# Editing an antibody against a Cyanovirin-N domain protein

The target is a Cyanovirin-N domain-containing protein from Rhizoctonia solani: MRFTTIVTLSFITAAFGAPFAKRQEQLNGNVLFCTERDFAGVCARTPPTDGGCKGLNDIFNRNISSFQIEPEGAFVCVLWSDANCQGSNPGGWIRASIADLSVINFENTASSYQCKSA

The starting binder is an antibody Fv: VH: EVQLVESGGGLVQPGGSLRLSCAASGFDFSHSFMNWVRQAPGKGLEWVGQILRIRNSWTTHYAESVKGRFTISRDDSKNSLYLQMNSLKTEDTAVYYCARLGGVPPNGMFYWGQGTTVTVSS VL: DIVMTQTPLSLSVTPGQPASISCKSSQSLLRYYEMTYLNWVLQKPGQSPQRLIYEASRRASGVPDRFSGSGSGTDFTLKISRVEAEDVGVYYCMQSYLTRTFGQGTKLEIK

Backbone model:
Amino acid sequence: MRFTTIVTLSFITAAFGAPFAKRQEQLNGNVLFCTERDFAGVCARTPPTDGGCKGLNDIFNRNISSFQIEPEGAFVCVLWSDANCQGSNPGGWIRASIADLSVINFENTASSYQCKSA
Amino acid sequence: EVQLVESGGGLVQPGGSLRLSCAASGFDFSHSFMNWVRQAPGKGLEWVGQILRIRNSWTTHYAESVKGRFTISRDDSKNSLYLQMNSLKTEDTAVYYCARLGGVPPNGMFYWGQGTTVTVSS
Amino acid sequence: DIVMTQTPLSLSVTPGQPASISCKSSQSLLRYYEMTYLNWVLQKPGQSPQRLIYEASRRASGVPDRFSGSGSGTDFTLKISRVEAEDVGVYYCMQSYLTRTFGQGTKLEIK
């Protein structure tokens, strides 16, 4: 998967925030996100919950430049510019690795993310 | 090819000052957190401090052993990292390395310079 | 500041025998998002340091599987299942969340 950055954009026509967190059922796999491109800088790796909104806190808030779903295709995620999965998003669901979030105009922009079963 | 090249080391008396430079190439310096690490003769590695990037207002962090005496700065237009060392002590004698220390393999890599030697003695 | 304490500081091993190095941190390295910010780094004689283990237990690319890391929270261990001559050098644990702190180092020599 080294040179295959598969960005499958599935458009969400309704931008609903996550007004109530559901019971957090962890998805199988992890998201990985880093403050620099190519997964450099400070990083975090963590399993997301199904449908749950997760904040990008501390150094990661509006400060990530790379984002990856591990393994590819395990689930899909969307990045949000504001906390609580609100604000703008890049117009689609991430399914794989994005080594440079500027390619979807979302470098250093995300404050939260939300993932779901594919 | 990534290169980090330190310069400005030398002999200085206790209480003196010295400024180290590091020229970077081959990676996105302006968006990288950068570090200084030192190694005294016959001793282990000691982190000196770091400087974040412009989006983080170039925030710096320092080891307690150098806080108040050393200042890290950077010039992104020249791809350069600096260490201003004031009030030098004999225990500051070391090889000083410029480094990028972060990320997740295989894409995120550590990069190290070859070091510049600072000797603090009468 | 996070303090990293290694034991032993020196280790002399017969080739083919196992080696084990302990590292303790003054604070938990399990931070946000369930990631553990503990690295093991080897400085071979005359070389720049190289990362062996990240996230406490993940081997970096090209690192032989005789190297393994374990532990969580504040207590970590690096093991070498069968020491080879090329393994000589100084081993450091290093925390890597936002700042960096090295342990004192463990010098590994062949007996």

The site centers on target residues 32 to 46, with a neighboring loop from G55 to N63. It offers acidic side chains at E36 and D38, a positive charge at R45, nonpolar surface at L32, V42, C43 and I59, and backbone available for hydrogen bonds.

Binder residues carry the prefix VH or VL, and numbering runs sequentially along each chain, with no antibody scheme. All the structures and binding effects here are computed, and none has been tested experimentally. Each mutant is compared with the baseline, the best design so far.

## VH D28T

Before VH D28T goes on the order sheet, does it hurt binding? No, it is predicted to help.

VH D28, in CDR-H1, only grazes target R37, and the threonine has no lasting target contact. Elsewhere, VL Y32 gains a hydrogen bond to target D58, and VL E55 settles against target R45. The local contacts do not explain the gain. The edit joins the baseline.

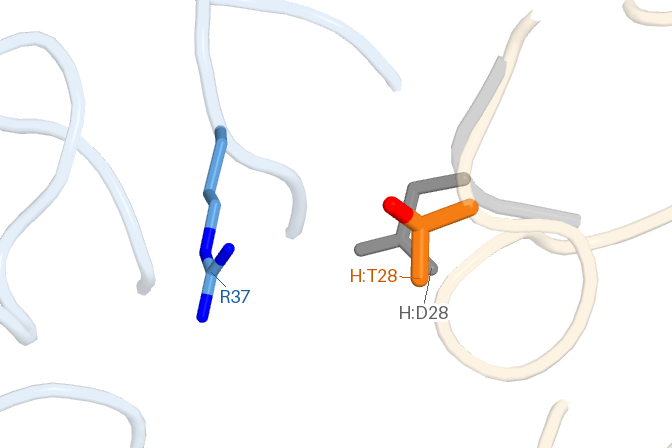
VH D28T near target R37, with the old side chain gray, the new one orange and the target blue. Throughout, dashed lines are the polar contacts of just the one model drawn; the text counts only contacts that most of the models share.

## VH S32G and VH R55Y

Is the mutant with VH S32G and VH R55Y a better binder than the baseline? No, the predictions put them on par.

Glycine gives up the serine's hydrogen bond to target E36. In CDR-H2, the arginine's hydrogen bonds to the backbone of target R62 and N108 give way to a tyrosine resting on target N61. VH R53 also loses hydrogen bonds, while VH F33 gains contact with target G41. New packing may offset the lost polar contacts. Neither edit is kept.

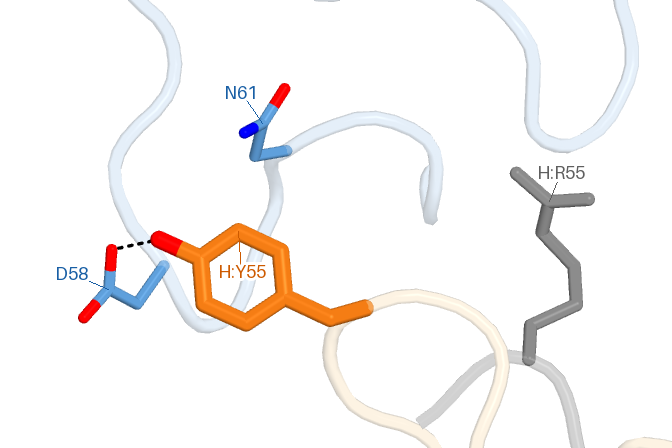
VH R55Y with target D58 and N61, the old binder laid onto the new pose.

## VL R58L

Weaker or stronger: the binder with VL R58L? Weaker, by prediction.

This CDR-L2 arginine lies against target R45, so leucine removes a close pairing of like charges. But the shorter side chain hardly reaches that residue, which suggests that the packing is worth more than the repulsion costs. The baseline stands.

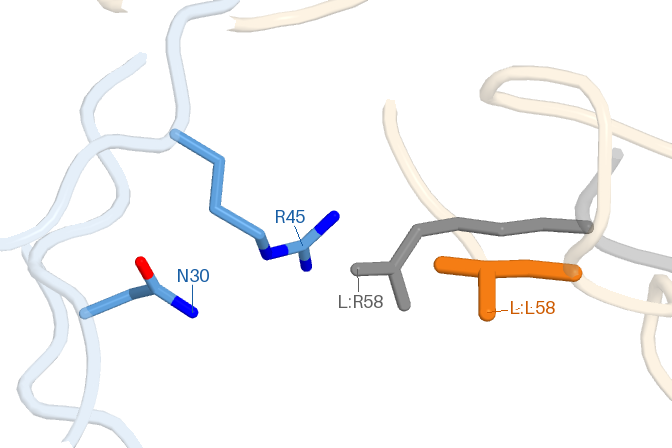
VL R58L with target N30 and R45.

## VH S32E and VH R100H

Can anyone tell me whether VH S32E with VH R100H improves affinity? No, predicted affinity drops sharply.

In the baseline, both positions engage target E36, the serine by a hydrogen bond and the CDR-H3 arginine by a salt bridge. The mutant cannot be placed reliably on the target, so its contacts are unknown. Adding an acid near target E36 while removing a positive charge is plausibly unfavorable, though the two effects cannot be separated. Both edits are dropped.

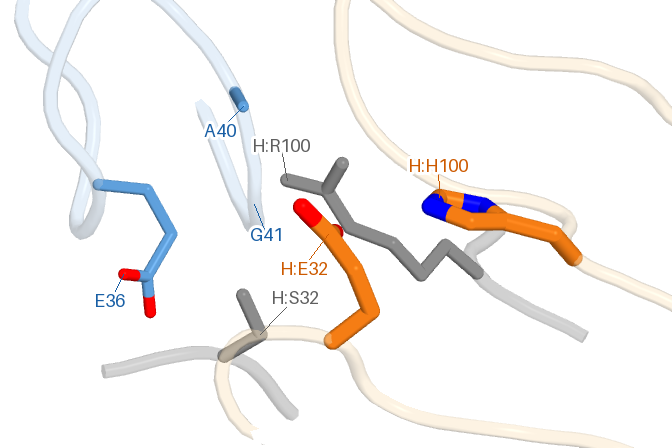
VH S32E and VH R100H with target E36, A40 and G41.

## VH N56R

Would ordering VH N56R cost us binding? No, it is expected to help.

The asparagine brushes target I59 and N63, while the arginine finds no steady partner. Its CDR-H2 neighbors gain contacts: VH I54 now leans on target I59, and VH R55 hydrogen-bonds to the backbone of target N61. VH F33 also meets target G41, although VH S32 and VH R53 lose hydrogen bonds. The benefit may come indirectly, from a reseated loop. The edit is carried forward with VH D28T.

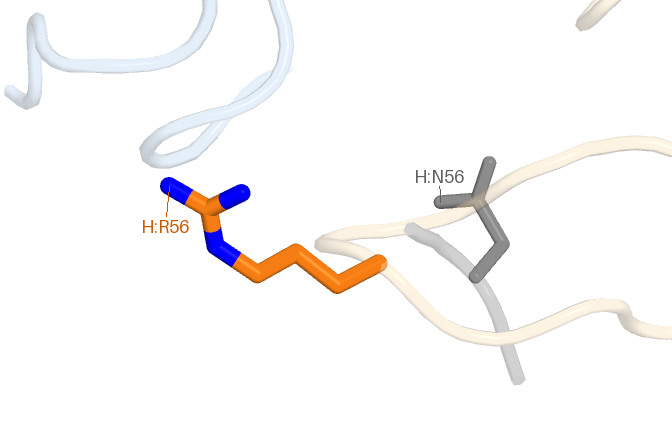
VH N56R, with the old binder laid onto the new pose.

## VH N107Y and VH M109R

Does the version with VH N107Y and VH M109R beat the baseline? No, it is modeled as a poorer binder.

In CDR-H3, the asparagine rests on target D38, whereas the tyrosine lies against target F39 and Q68 and hydrogen-bonds to the latter. VH position 109 holds no steady target contact before or after. A charge there might disturb the loop's support, but either edit could be responsible. Neither is kept.

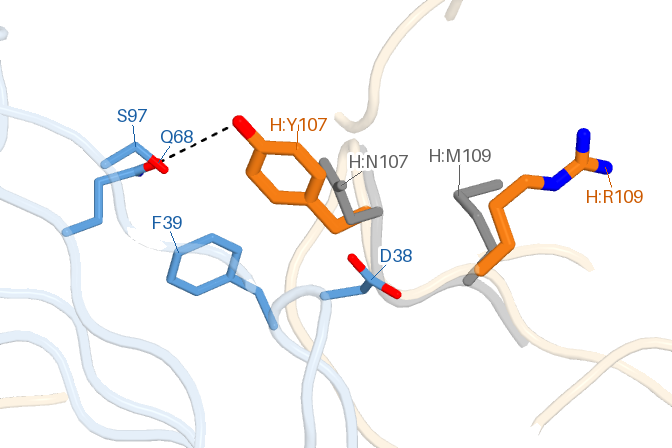
VH N107Y and VH M109R with target D38, F39, Q68 and S97.

## VH G103Y

Weaker or stronger with VH G103Y? Much weaker, the prediction says.

This CDR-H3 glycine pairs its backbone with that of target G41. Tyrosine presses on target V42 and C43, but the hydrogen bond is gone. Having no side chain probably lets glycine bring the two backbones close. The baseline keeps it.

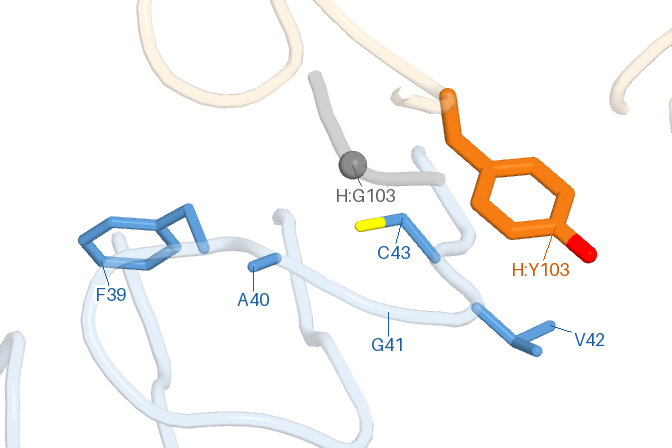
VH G103Y with target F39 through C43.

## VL E55D

Would you say that VL E55D improves affinity? No, computed affinity falls steeply.

The CDR-L2 glutamate forms a salt bridge with target R45. Aspartate has the same charge but is one methylene shorter, and here it scarcely reaches the arginine. VL M35 also loses its packing on target R45. Reach appears to matter along with charge, and the edit is discarded.

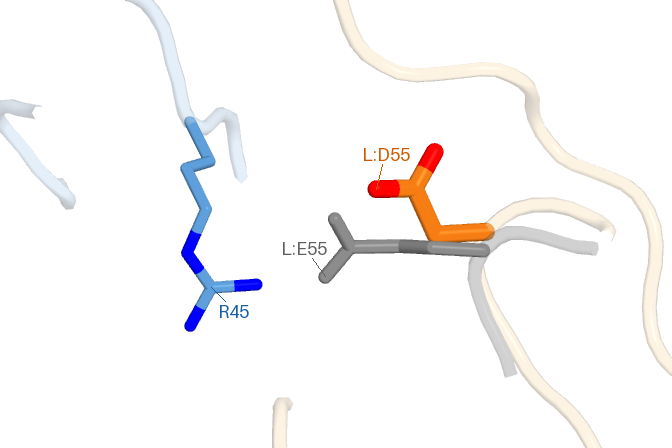
VL E55D with target R45.

## VH H31R and VH L52M

Before we order VH H31R with VH L52M, does the pair hurt binding? No, predicted binding improves.

VH H31 skims target E36, and the arginine skims both that residue and target N108. VH L52 lightly touches target V42 and I59, and the methionine only the former. Such faint contacts neither explain the gain nor show which edit supplies it. Both enter the baseline.

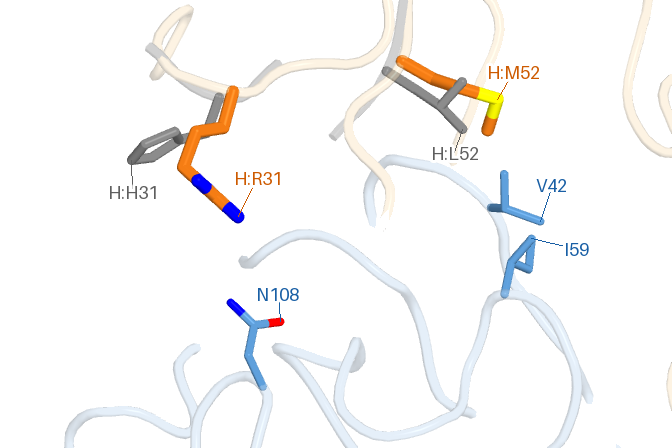
VH H31R and VH L52M with target V42, I59 and N108.

## VH G103L

Is the VH G103L mutant a better binder than this new baseline? No, it is predicted to be far poorer.

Like tyrosine, leucine meets target V42 and C43 at the expense of the backbone bond to target G41. VH V104 also loses its backbone bond to target F39, and VH F33 its bond to target E36. A new salt bridge from VH R53 to target E36 apparently cannot compensate. The trouble seems to be bulk, aromatic or not, and glycine stays.

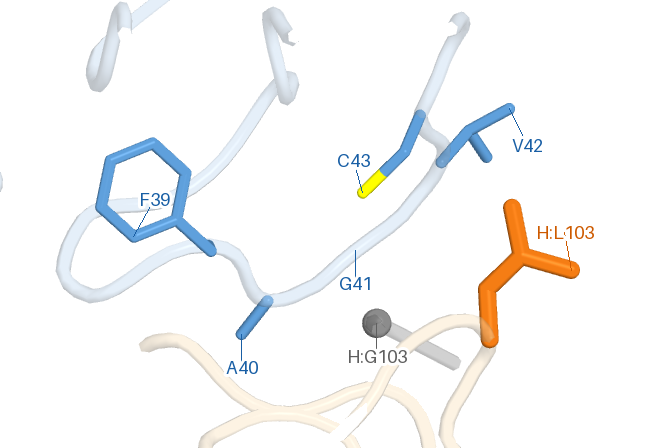
VH G103L with target F39 through C43.

## VH I54W

Which way does binding move with VH I54W? It is predicted to weaken.

Both side chains rest on target I59. With tryptophan, however, neighboring VH R55 loses its hydrogen bonds to the backbone of target D58 and N61. The large ring may nudge CDR-H2 out of position. The baseline is unchanged.

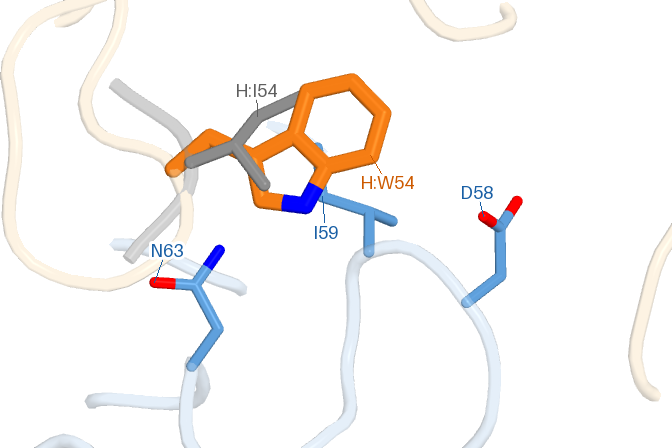
VH I54W with target D58, I59 and N63.

## VL Y37E

Who can tell me whether VL Y37E improves affinity? It does not: modeled affinity drops a long way.

This CDR-L1 tyrosine hydrogen-bonds to the backbone of target C43, which glutamate only grazes. Glutamate is shorter and cannot donate a hydrogen bond when charged, and either could explain the loss. VL M35 picks up contact with target C43 without rescuing the mutant, which is set aside.

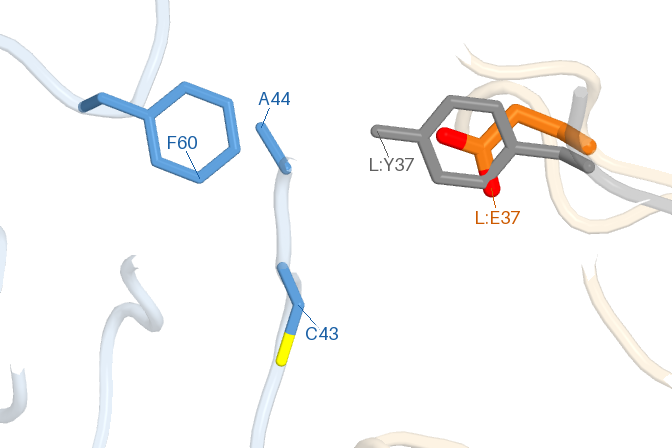
VL Y37E with target C43, A44 and F60.

## VH V104I and VL E55D

If we order VH V104I with VL E55D, does binding suffer? Yes, it is predicted to suffer badly.

Isoleucine preserves valine's packing on target L32 and C43 and its backbone bond to target F39. This time aspartate keeps the salt bridge to target R45, but neither it nor VL M35 packs against that arginine. VL Y32 also comes away from target I59 and F60. Since VL E55D alone is very costly on an earlier baseline, it is the likelier cause, and the effect of VH V104I remains unknown. Neither is kept.

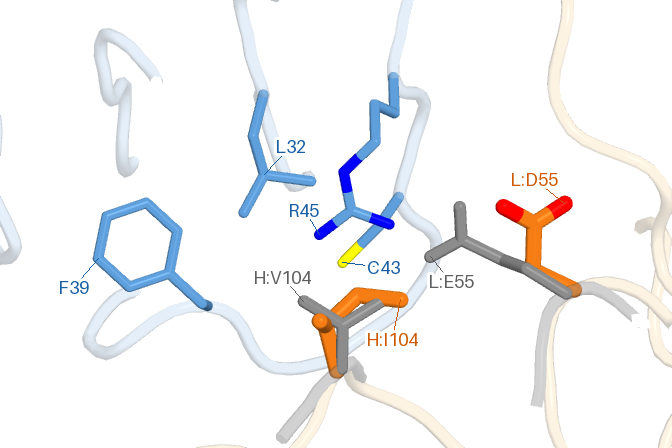
VH V104I and VL E55D with target L32, F39, C43 and R45.

## VH I54L

Is the VH I54L version better than the baseline? No, it is computed to be a poorer binder.

Leucine still lies against target I59, but VH R55 loses hydrogen bonds to target N61 and N63, and VH R56 comes near the like charge of target R62. Leucine matches isoleucine in size, so bulk alone cannot explain both this result and tryptophan's. Isoleucine's branching near the backbone may be what positions the loop, and it stays.

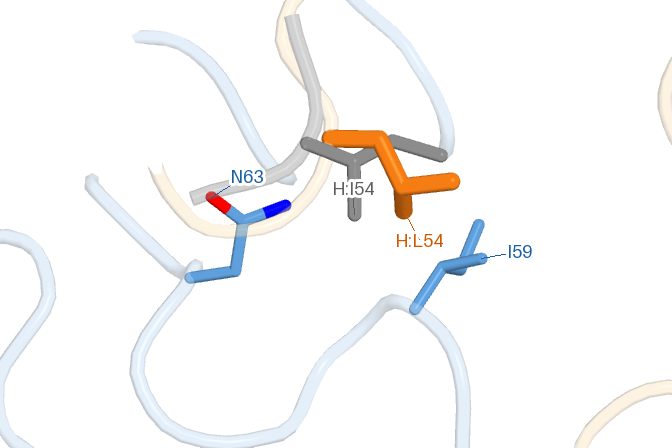
VH I54L with target I59 and N63.

## VH F33Y and VL R58K

Weaker or stronger: VH F33Y together with VL R58K? Far weaker, by prediction.

Tyrosine retains phenylalanine's backbone hydrogen bond to target E36 and its packing on target G41 and V42. Lysine keeps a positive charge near target R45 but loses the packing there, much as leucine loses it. VL Y32 also leaves target I59 and F60, while VH R100 gains a salt bridge to target E36. Lost packing may contribute, but the added hydroxyl cannot be cleared of blame. Both edits are dropped.

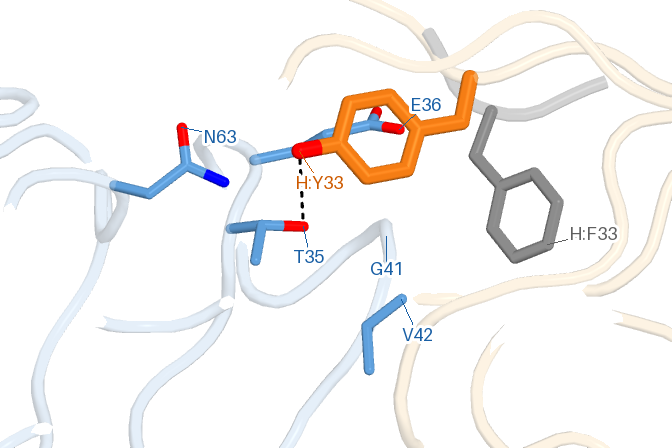
VH F33Y with target T35, E36, G41, V42 and N63.

## VH G103F

Could you tell me whether VH G103F raises affinity? No, expected affinity falls sharply.

The ring sits on target C43, and the backbone pairing with target G41 disappears. As with leucine, VH V104 and VH F33 lose their backbone hydrogen bonds too. Again, a side chain seems to wedge the backbones apart, and the baseline stands.

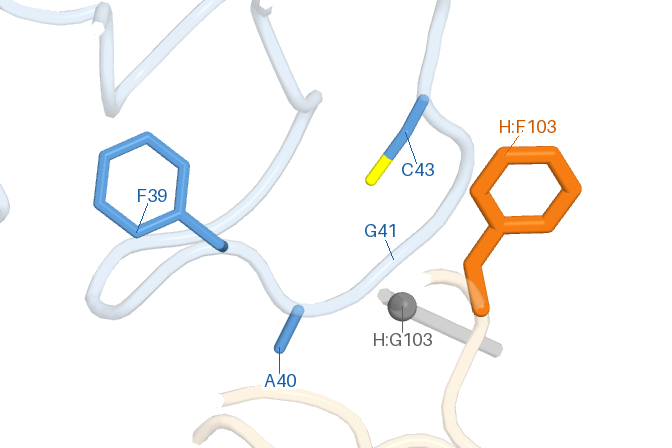
VH G103F with target F39, A40, G41 and C43.

## VL E55K

Before VL E55K goes on order, does it harm binding? Yes, the predicted loss is large.

Lysine replaces the salt bridge and packing on target R45 with a hydrogen bond to that residue's backbone. Farther off, VH V104 loses its hold on target L32 and F39, and VH F33 leaves target V42. Reversing the charge probably unsettles the wider interface. The edit is not kept.

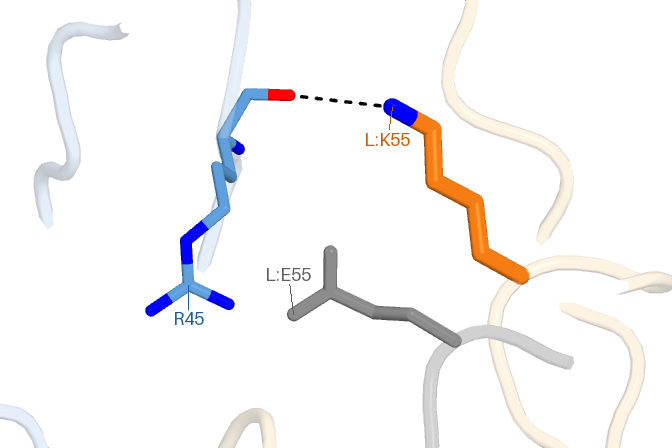
VL E55K with target R45.

## The final design

The best design carries VH D28T, VH H31R, VH L52M and VH N56R. It is predicted to bind far better than the start, with a confidently modeled interface.

Its sequence is: VH: EVQLVESGGGLVQPGGSLRLSCAASGFTFSRSFMNWVRQAPGKGLEWVGQIMRIRRSWTTHYAESVKGRFTISRDDSKNSLYLQMNSLKTEDTAVYYCARLGGVPPNGMFYWGQGTTVTVSS VL: DIVMTQTPLSLSVTPGQPASISCKSSQSLLRYYEMTYLNWVLQKPGQSPQRLIYEASRRASGVPDRFSGSGSGTDFTLKISRVEAEDVGVYYCMQSYLTRTFGQGTKLEIK

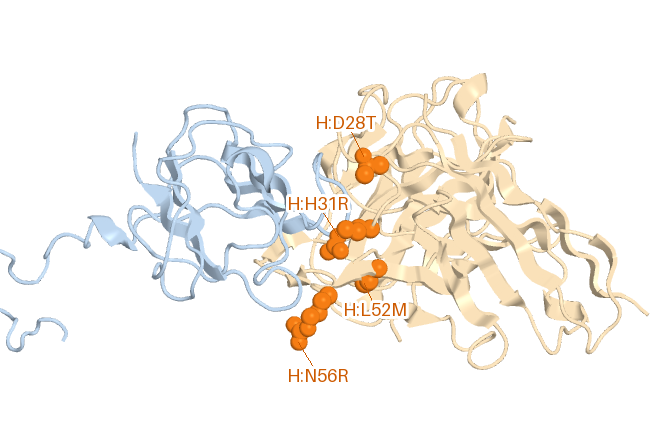
The final complex, with the target pale blue, the binder pale orange and the side chains that differ from the start as orange spheres.

## What does this target want from a binder?

The predictions favor a CDR-H3 that pairs backbone to backbone with target F39 and G41. That calls for glycine at VH 103, with nonpolar VH V104 covering target L32 and C43. Nearby, aromatic VH F33 lies over target G41 and V42. Against target I59, isoleucine at VH 54 is preferred to leucine or tryptophan, apparently because it lets VH R55 hydrogen-bond along the target loop.

On the light chain, they favor glutamate at VL 55 and arginine at VL 58 against target R45, and tyrosine at VL 37 to reach the backbone of target C43. VL Y32, VL Y33 and VL M35 supply broad packing, although no mutant tests them.

The predicted gains come from positions with little or no direct target contact. At the interface itself, the predictions argue against bulk at VH 103, a shorter acid or a positive charge at VL 55, an acid at VL 37, and the pairing of VH S32E with VH R100H beside target E36.